User: The target is the energy transducer TonB from Flavobacteriaceae, possibly just one domain of it, and the binder is an 80-residue minibinder.

Target sequence: MSEKITAYVNKNFNKDLGSELGLSGINRINILFQINTKGDIVNIQARAPHPKLEEEAKAIIKSLPKMQPGTQRGKPVNVNYALPIIFQVQN

Starting design: MSEELKELFRRYYKQAKKLAKKYPGNIDVRNNAEGMLEWFEFFEENADRVDAEELEQFLQFTEQFFEYIADDDFDFRLLQ

What is the site like?

Expert: It combines several target strands with the start of the N-terminal helix and a long loop running from Leu64 to Asn78. All structures and effects on binding discussed here are computed, not measured. The starting design has no reliably predicted position on the target.

User: What does trial 1, R10K in the binder's first helix, do?

Expert: Predicted binding is essentially unchanged. One positive side chain replaces another, and the binder still finds no definite placement. The starting design remains the parent sequence, the best so far, on which each trial builds.

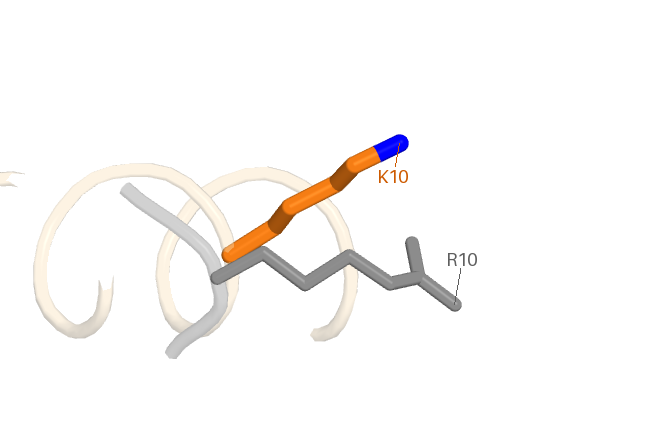
R10K, with the old side chain gray and the new one orange; target residues, blue in these close-ups, are too distant to appear here. Here and below, any dashes link polar atoms that lie close in one sampled model; the text follows the consensus of the predictions, so the two can differ.

User: And trial 2, F58I in the third helix?

Expert: Predicted affinity stays about level. With either hydrophobic residue the docking is too uncertain to interpret, and Phe58 stays.

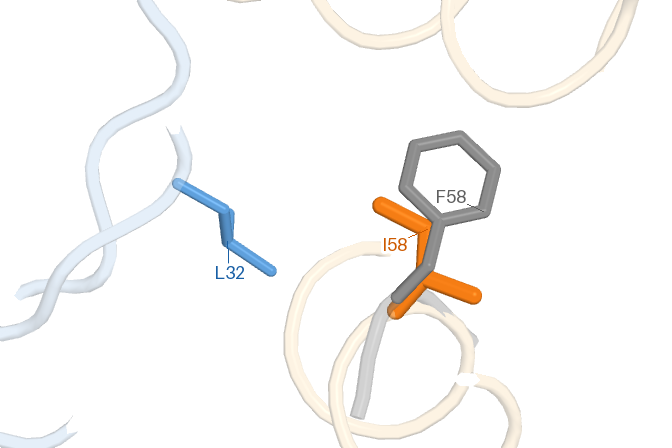
F58I beside target Leu32.

User: Trial 3 is R77G, in the binder's C-terminal loop. What happens?

Expert: The modelled interface improves, and the binder now docks in a definite position. Gly77 only grazes target Met1, Gln68, Pro69, Gly70 and Tyr81, so the benefit probably comes from removing a bulky charged side chain, or from letting the backbone bend to fit. R77G joins the parent sequence.

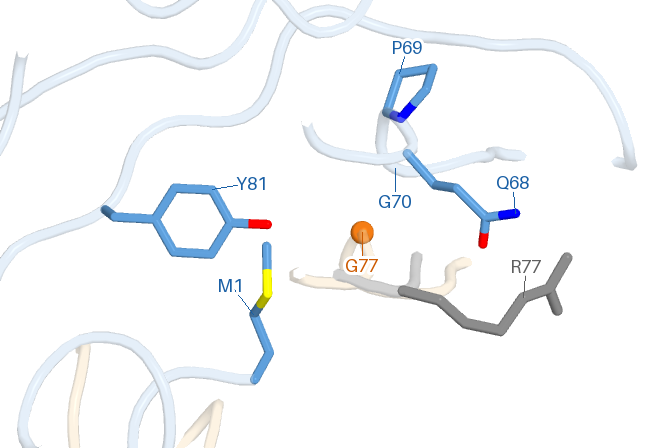
R77G among target Met1, Gln68, Pro69, Gly70 and Tyr81.

User: What about trial 4, E38D in the second helix?

Expert: Predicted binding hardly moves. The shorter aspartate keeps the salt bridge to target Arg28 while giving up glutamate's packing against it, so either acid appears to serve. The mutation is not kept.

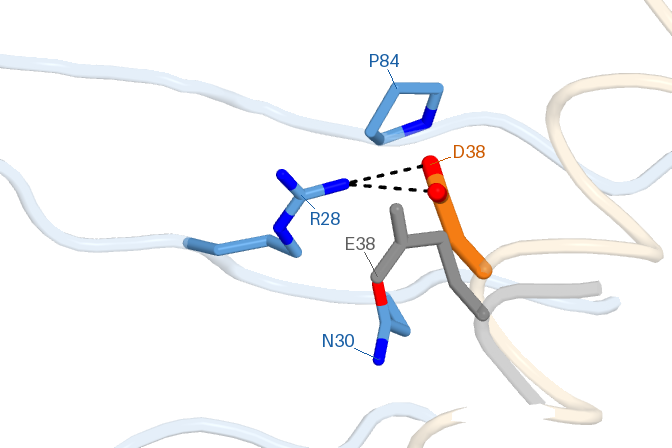
E38D with target Arg28, Asn30 and Pro84.

User: Trial 5 combines E38D with D73G and L78N in the C-terminal loop. How does it fare?

Expert: The modelled interface is about as good as before. Asp38 still pairs with target Arg28. Binder positions 73 and 78 lose their packing on target Arg73 and Gln68, respectively, but keep their backbone hydrogen bonds to them, which may explain the tolerance. The parent sequence stands.

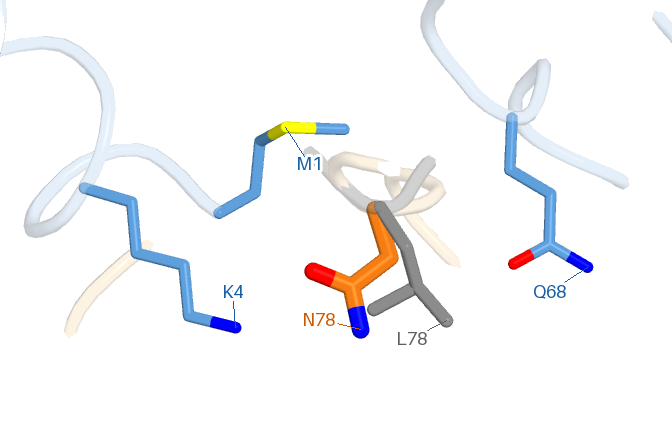
L78N near target Met1, Lys4 and Gln68.

User: Trial 6 makes N31G, N32S and E38A, all in the second helix. What follows?

Expert: Predicted affinity barely changes. The binder loses Asn31's hydrogen bond to target Ser2, Asn32's contacts with target Tyr81 and Ala82, and Glu38's salt bridge. However, Ala38 makes a backbone hydrogen bond to target Asn30, and binder Glu41 takes over the pairing with target Arg28, perhaps compensating. None of these mutations is retained.

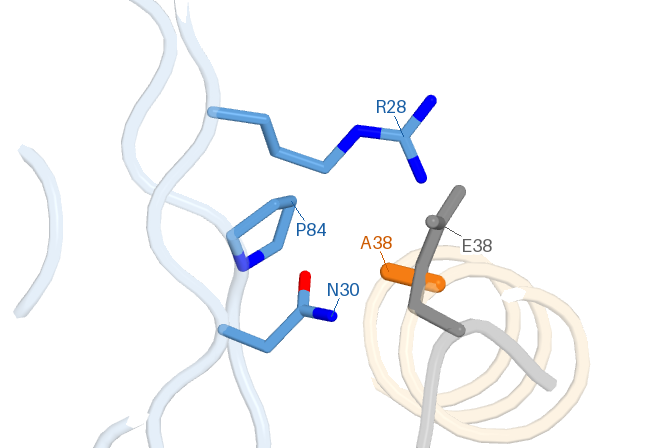
E38A with target Arg28, Asn30 and Pro84.

User: And D28P, early in that helix, in trial 7?

Expert: Predicted binding is weaker. Binder Asp28 packs against target Met1 and hydrogen-bonds to the Met1 backbone and to Ser2. Proline has no polar side chain for that job and holds no lasting contact, which likely explains the loss. Asp28 stays.

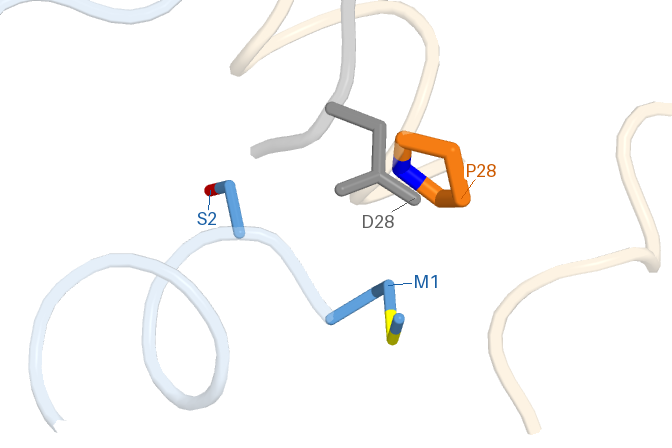
D28P next to target Met1 and Ser2.

User: Trial 8 is Y68L, in the third helix. What is the result?

Expert: Predicted affinity increases. Tyrosine rests on target Gln72 and Val77 and hydrogen-bonds to the backbone of target Asn78, whereas leucine keeps only the Val77 contact. The contacts alone don't explain the gain, though a smaller nonpolar side chain may fit more comfortably. Y68L is carried forward.

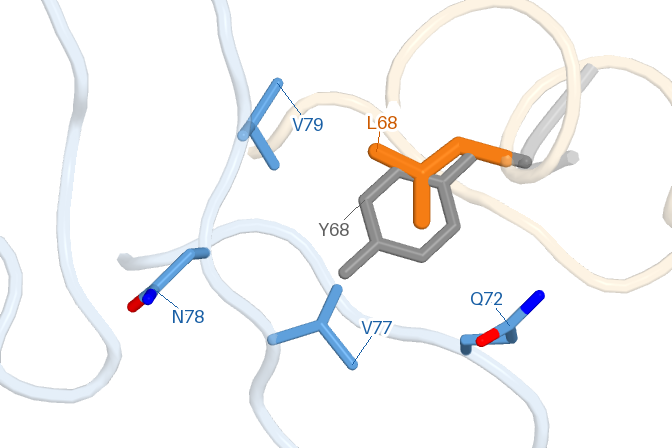
Y68L with target Gln72, Val77, Asn78 and Val79.

User: What does I27R in the second helix do in trial 9?

Expert: The modelled interface deteriorates. Arginine packs on target Glu3, as isoleucine does, and adds a salt bridge, while binder Leu79 loses contact with target Ile5. An exposed charge pair may simply not repay the cost of ordering a long, flexible side chain. Ile27 is retained.

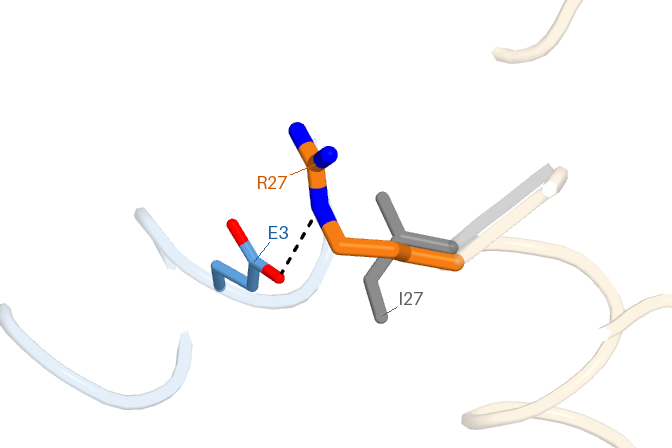
I27R beside target Glu3.

User: And trial 10, L79I, near the binder's C-terminus?

Expert: Predicted binding is much the same. Isoleucine keeps the contacts with target Lys4, Pro65 and Met67, trading Ile5 and Leu64 for Met1. This largely hydrophobic patch seems to accept either shape, and Leu79 stays.

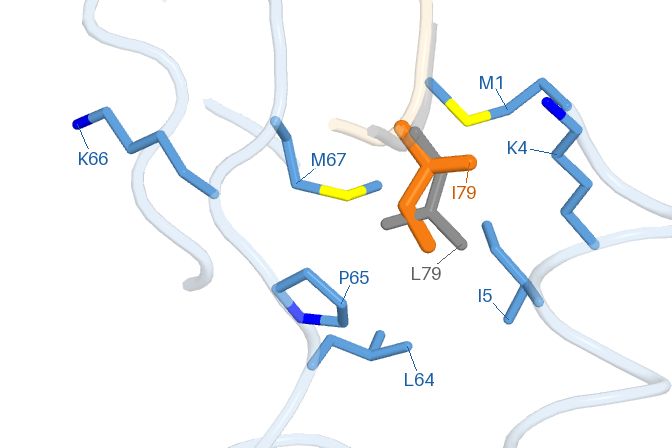
L79I among target Met1, Lys4, Ile5, Leu64, Pro65 and Met67.

User: Trial 11 is N31D, in the second helix. How does it do?

Expert: Predicted affinity decreases. Asn31 hydrogen-bonds to target Ser2, while aspartate loses that bond and just brushes target Ala82. Aspartate is similar in size but cannot donate a side-chain hydrogen bond, and its charge may be unwelcome near target Glu3. The parent sequence keeps Asn31.

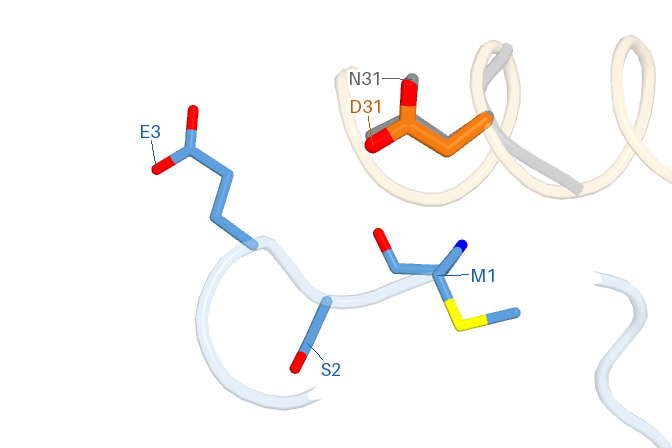
N31D near target Met1, Ser2 and Glu3.

User: What about I27V in trial 12?

Expert: The modelled interface holds steady. Valine still packs on target Glu3, suggesting that a compact nonpolar residue suffices. Binder Leu79 again loses target Ile5, so that loss alone is unlikely to explain the arginine result. Ile27 remains.

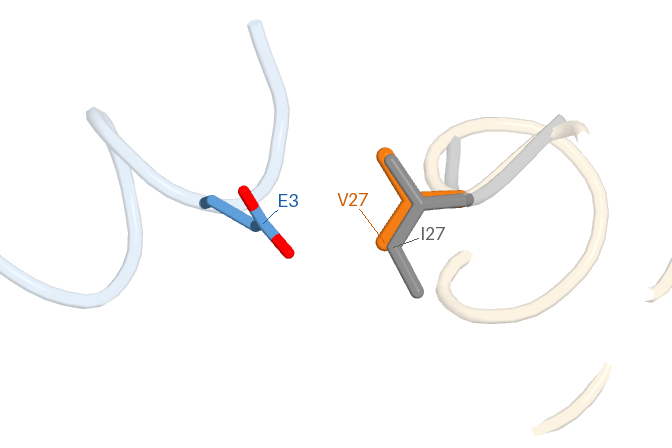
I27V beside target Glu3.

User: Trial 13 changes the third helix with Q57I, E67D and L68P. What happens?

Expert: Predicted binding is far weaker. Binder positions 57 and 67 have only marginal contact before and after, with target Gln45 and Gln72, respectively. Pro68 loses leucine's packing on target Val77, and binder Trp39 loses its hydrogen bond to the target Ile31 backbone. A helix-distorting proline is the likeliest cause, although the trial doesn't isolate it. All three are dropped.

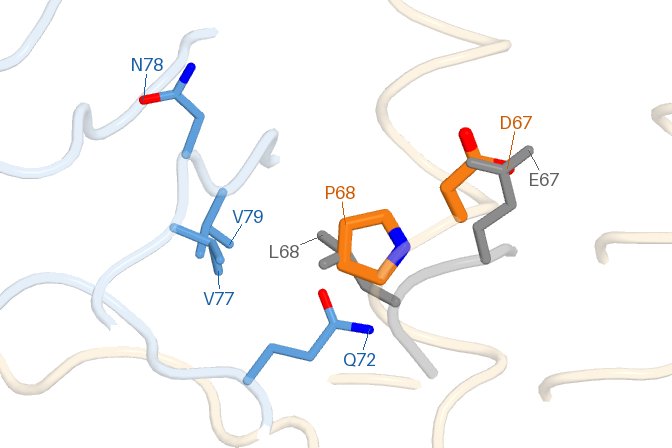
L68P and E67D with target Gln72, Val77, Asn78 and Val79.

User: Trial 14 has M36F and W39L in the second helix, and F76H in the C-terminal loop. What is the outcome?

Expert: The modelled interface deteriorates sharply, and the binder no longer has a dependable placement. In the parent sequence, Trp39 lies across target Asn30, Ile31, Leu32, Ala46 and Arg47 and hydrogen-bonds to the Ile31 backbone. Leucine can supply neither that broad surface nor the ring NH. Yet histidine also replaces a nonpolar ring resting on target Val79 and Tyr81, and phenylalanine adds bulk where Met36 only skims target Ala82, so any of them could contribute. None is kept.

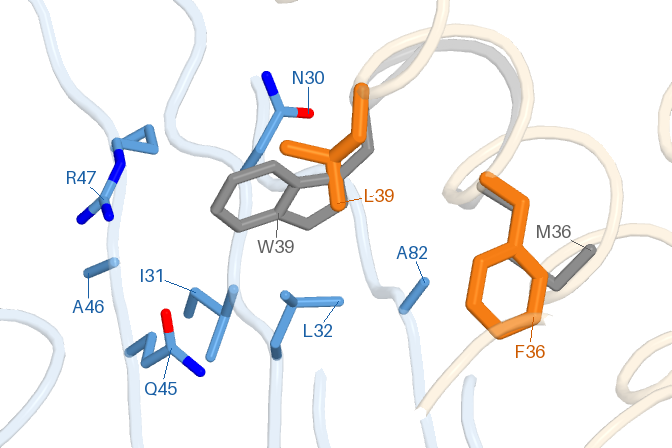
W39L and M36F with target Asn30, Ile31, Leu32, Ala46, Arg47 and Ala82.

User: And trial 15, with E38S, D75K and L78D?

Expert: Predicted binding is stronger. Ser38 exchanges the salt bridge with target Arg28 for hydrogen bonds to Arg28 and Asn30. In the binder's loop, Asp78 keeps the backbone bond to target Gln68 but shifts its packing to target Lys4, with which it forms a salt bridge. Lys75 preserves the backbone bond to target Thr71. The new polar contacts plausibly help, though the credit can't be divided. All three enter the parent sequence.

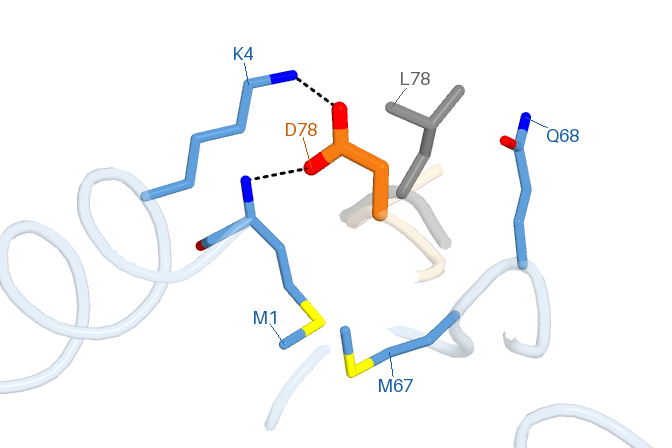
L78D with target Met1, Lys4, Met67 and Gln68.

User: Trial 16 makes S38E and D78L, along with A52E in the third helix. What does that do?

Expert: Predicted affinity falls. Glu38 restores the salt bridge to target Arg28 in place of serine's hydrogen bonds, and Leu78 gives up the pairing with target Lys4. Binder Gln80 also loses its packing on target Lys66 and Met67. Position 52 has no persistent target contact either way, which points to Ser38, Asp78 or both as useful, though an indirect effect of A52E is possible. The parent sequence is unchanged.

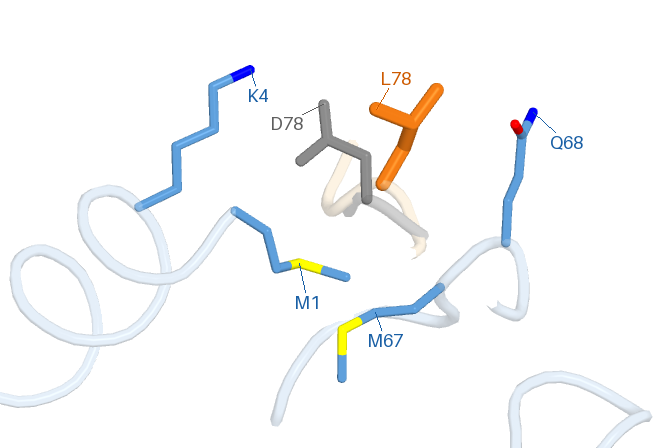
D78L with target Met1, Lys4, Met67 and Gln68.

User: How does L79I fare on this parent sequence, in trial 17?

Expert: Predicted affinity is again about the same. Both side chains sit against target Lys4, Ile5, Pro65 and Met67, supporting the idea that hydrophobic bulk matters here more than branching. Leu79 stays.

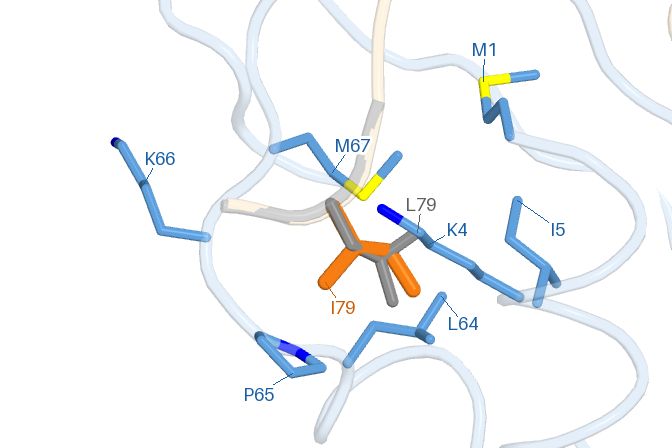
L79I among target Lys4, Ile5, Pro65 and Met67.

User: And N31G on its own, in trial 18?

Expert: Predicted binding weakens. Glycine loses Asn31's hydrogen bond and packing with target Ser2, and it may also loosen the helix. Binder Phe76 shifts from target Met1 and Val79 to Tyr81. The same mutation is tolerated in trial 6, but with other changes and a different parent sequence, so its cost seems to depend on context. Asn31 stays.

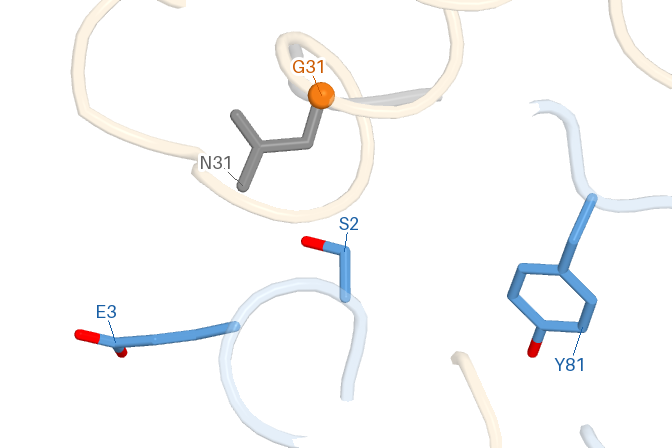
N31G near target Ser2, Glu3 and Tyr81.

User: Which design is best overall?

Expert: The one from trial 15, carrying E38S, Y68L, D75K, R77G and L78D. Its predicted binding is far stronger than the starting design's, and its interface is modelled with confidence.

Final design: MSEELKELFRRYYKQAKKLAKKYPGNIDVRNNAEGMLSWFEFFEENADRVDAEELEQFLQFTEQFFELIADDDFKFGDLQ

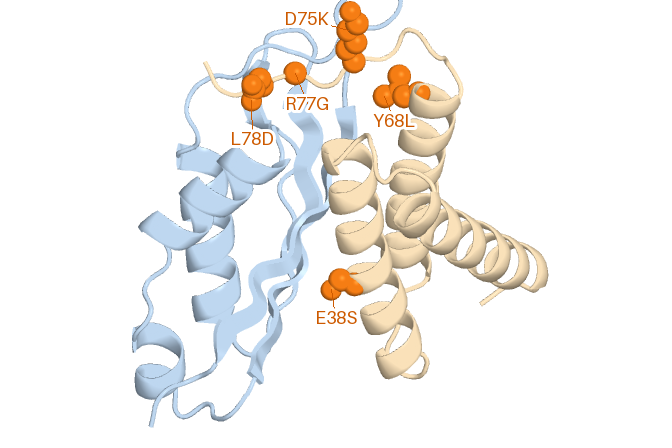
The final complex, with the target pale blue, the binder pale orange and side chains that differ from the start as orange spheres.

User: So what does this target want from a binder?

Expert: The predictions favor nonpolar cover for the target's strands and long loop. Binder Trp39, Phe58 and Phe61 gather around target Leu32, while Leu68, Phe74 and Phe76 cover target Val79, though most of these are not tested singly. Position 68 does better with leucine than tyrosine.

They also favor a binder tail that follows the target's loop through backbone hydrogen bonds at 75, 78 and 80, with glycine at 77 and leucine or isoleucine at 79. Near the target's N-terminus, they favor a compact nonpolar residue at binder position 27, with Asp28 and Asn31 hydrogen-bonding to target Ser2. Binder Ser38, facing target Arg28 and Asn30, and Asp78, facing target Lys4, are supported as a pair.

The choices to avoid are arginine at 27 or 77, proline at 28 and probably 68, aspartate or glycine at 31, and replacing Met36, Trp39 and Phe76 together as in trial 14. An extra salt bridge alone is no guarantee of stronger predicted binding.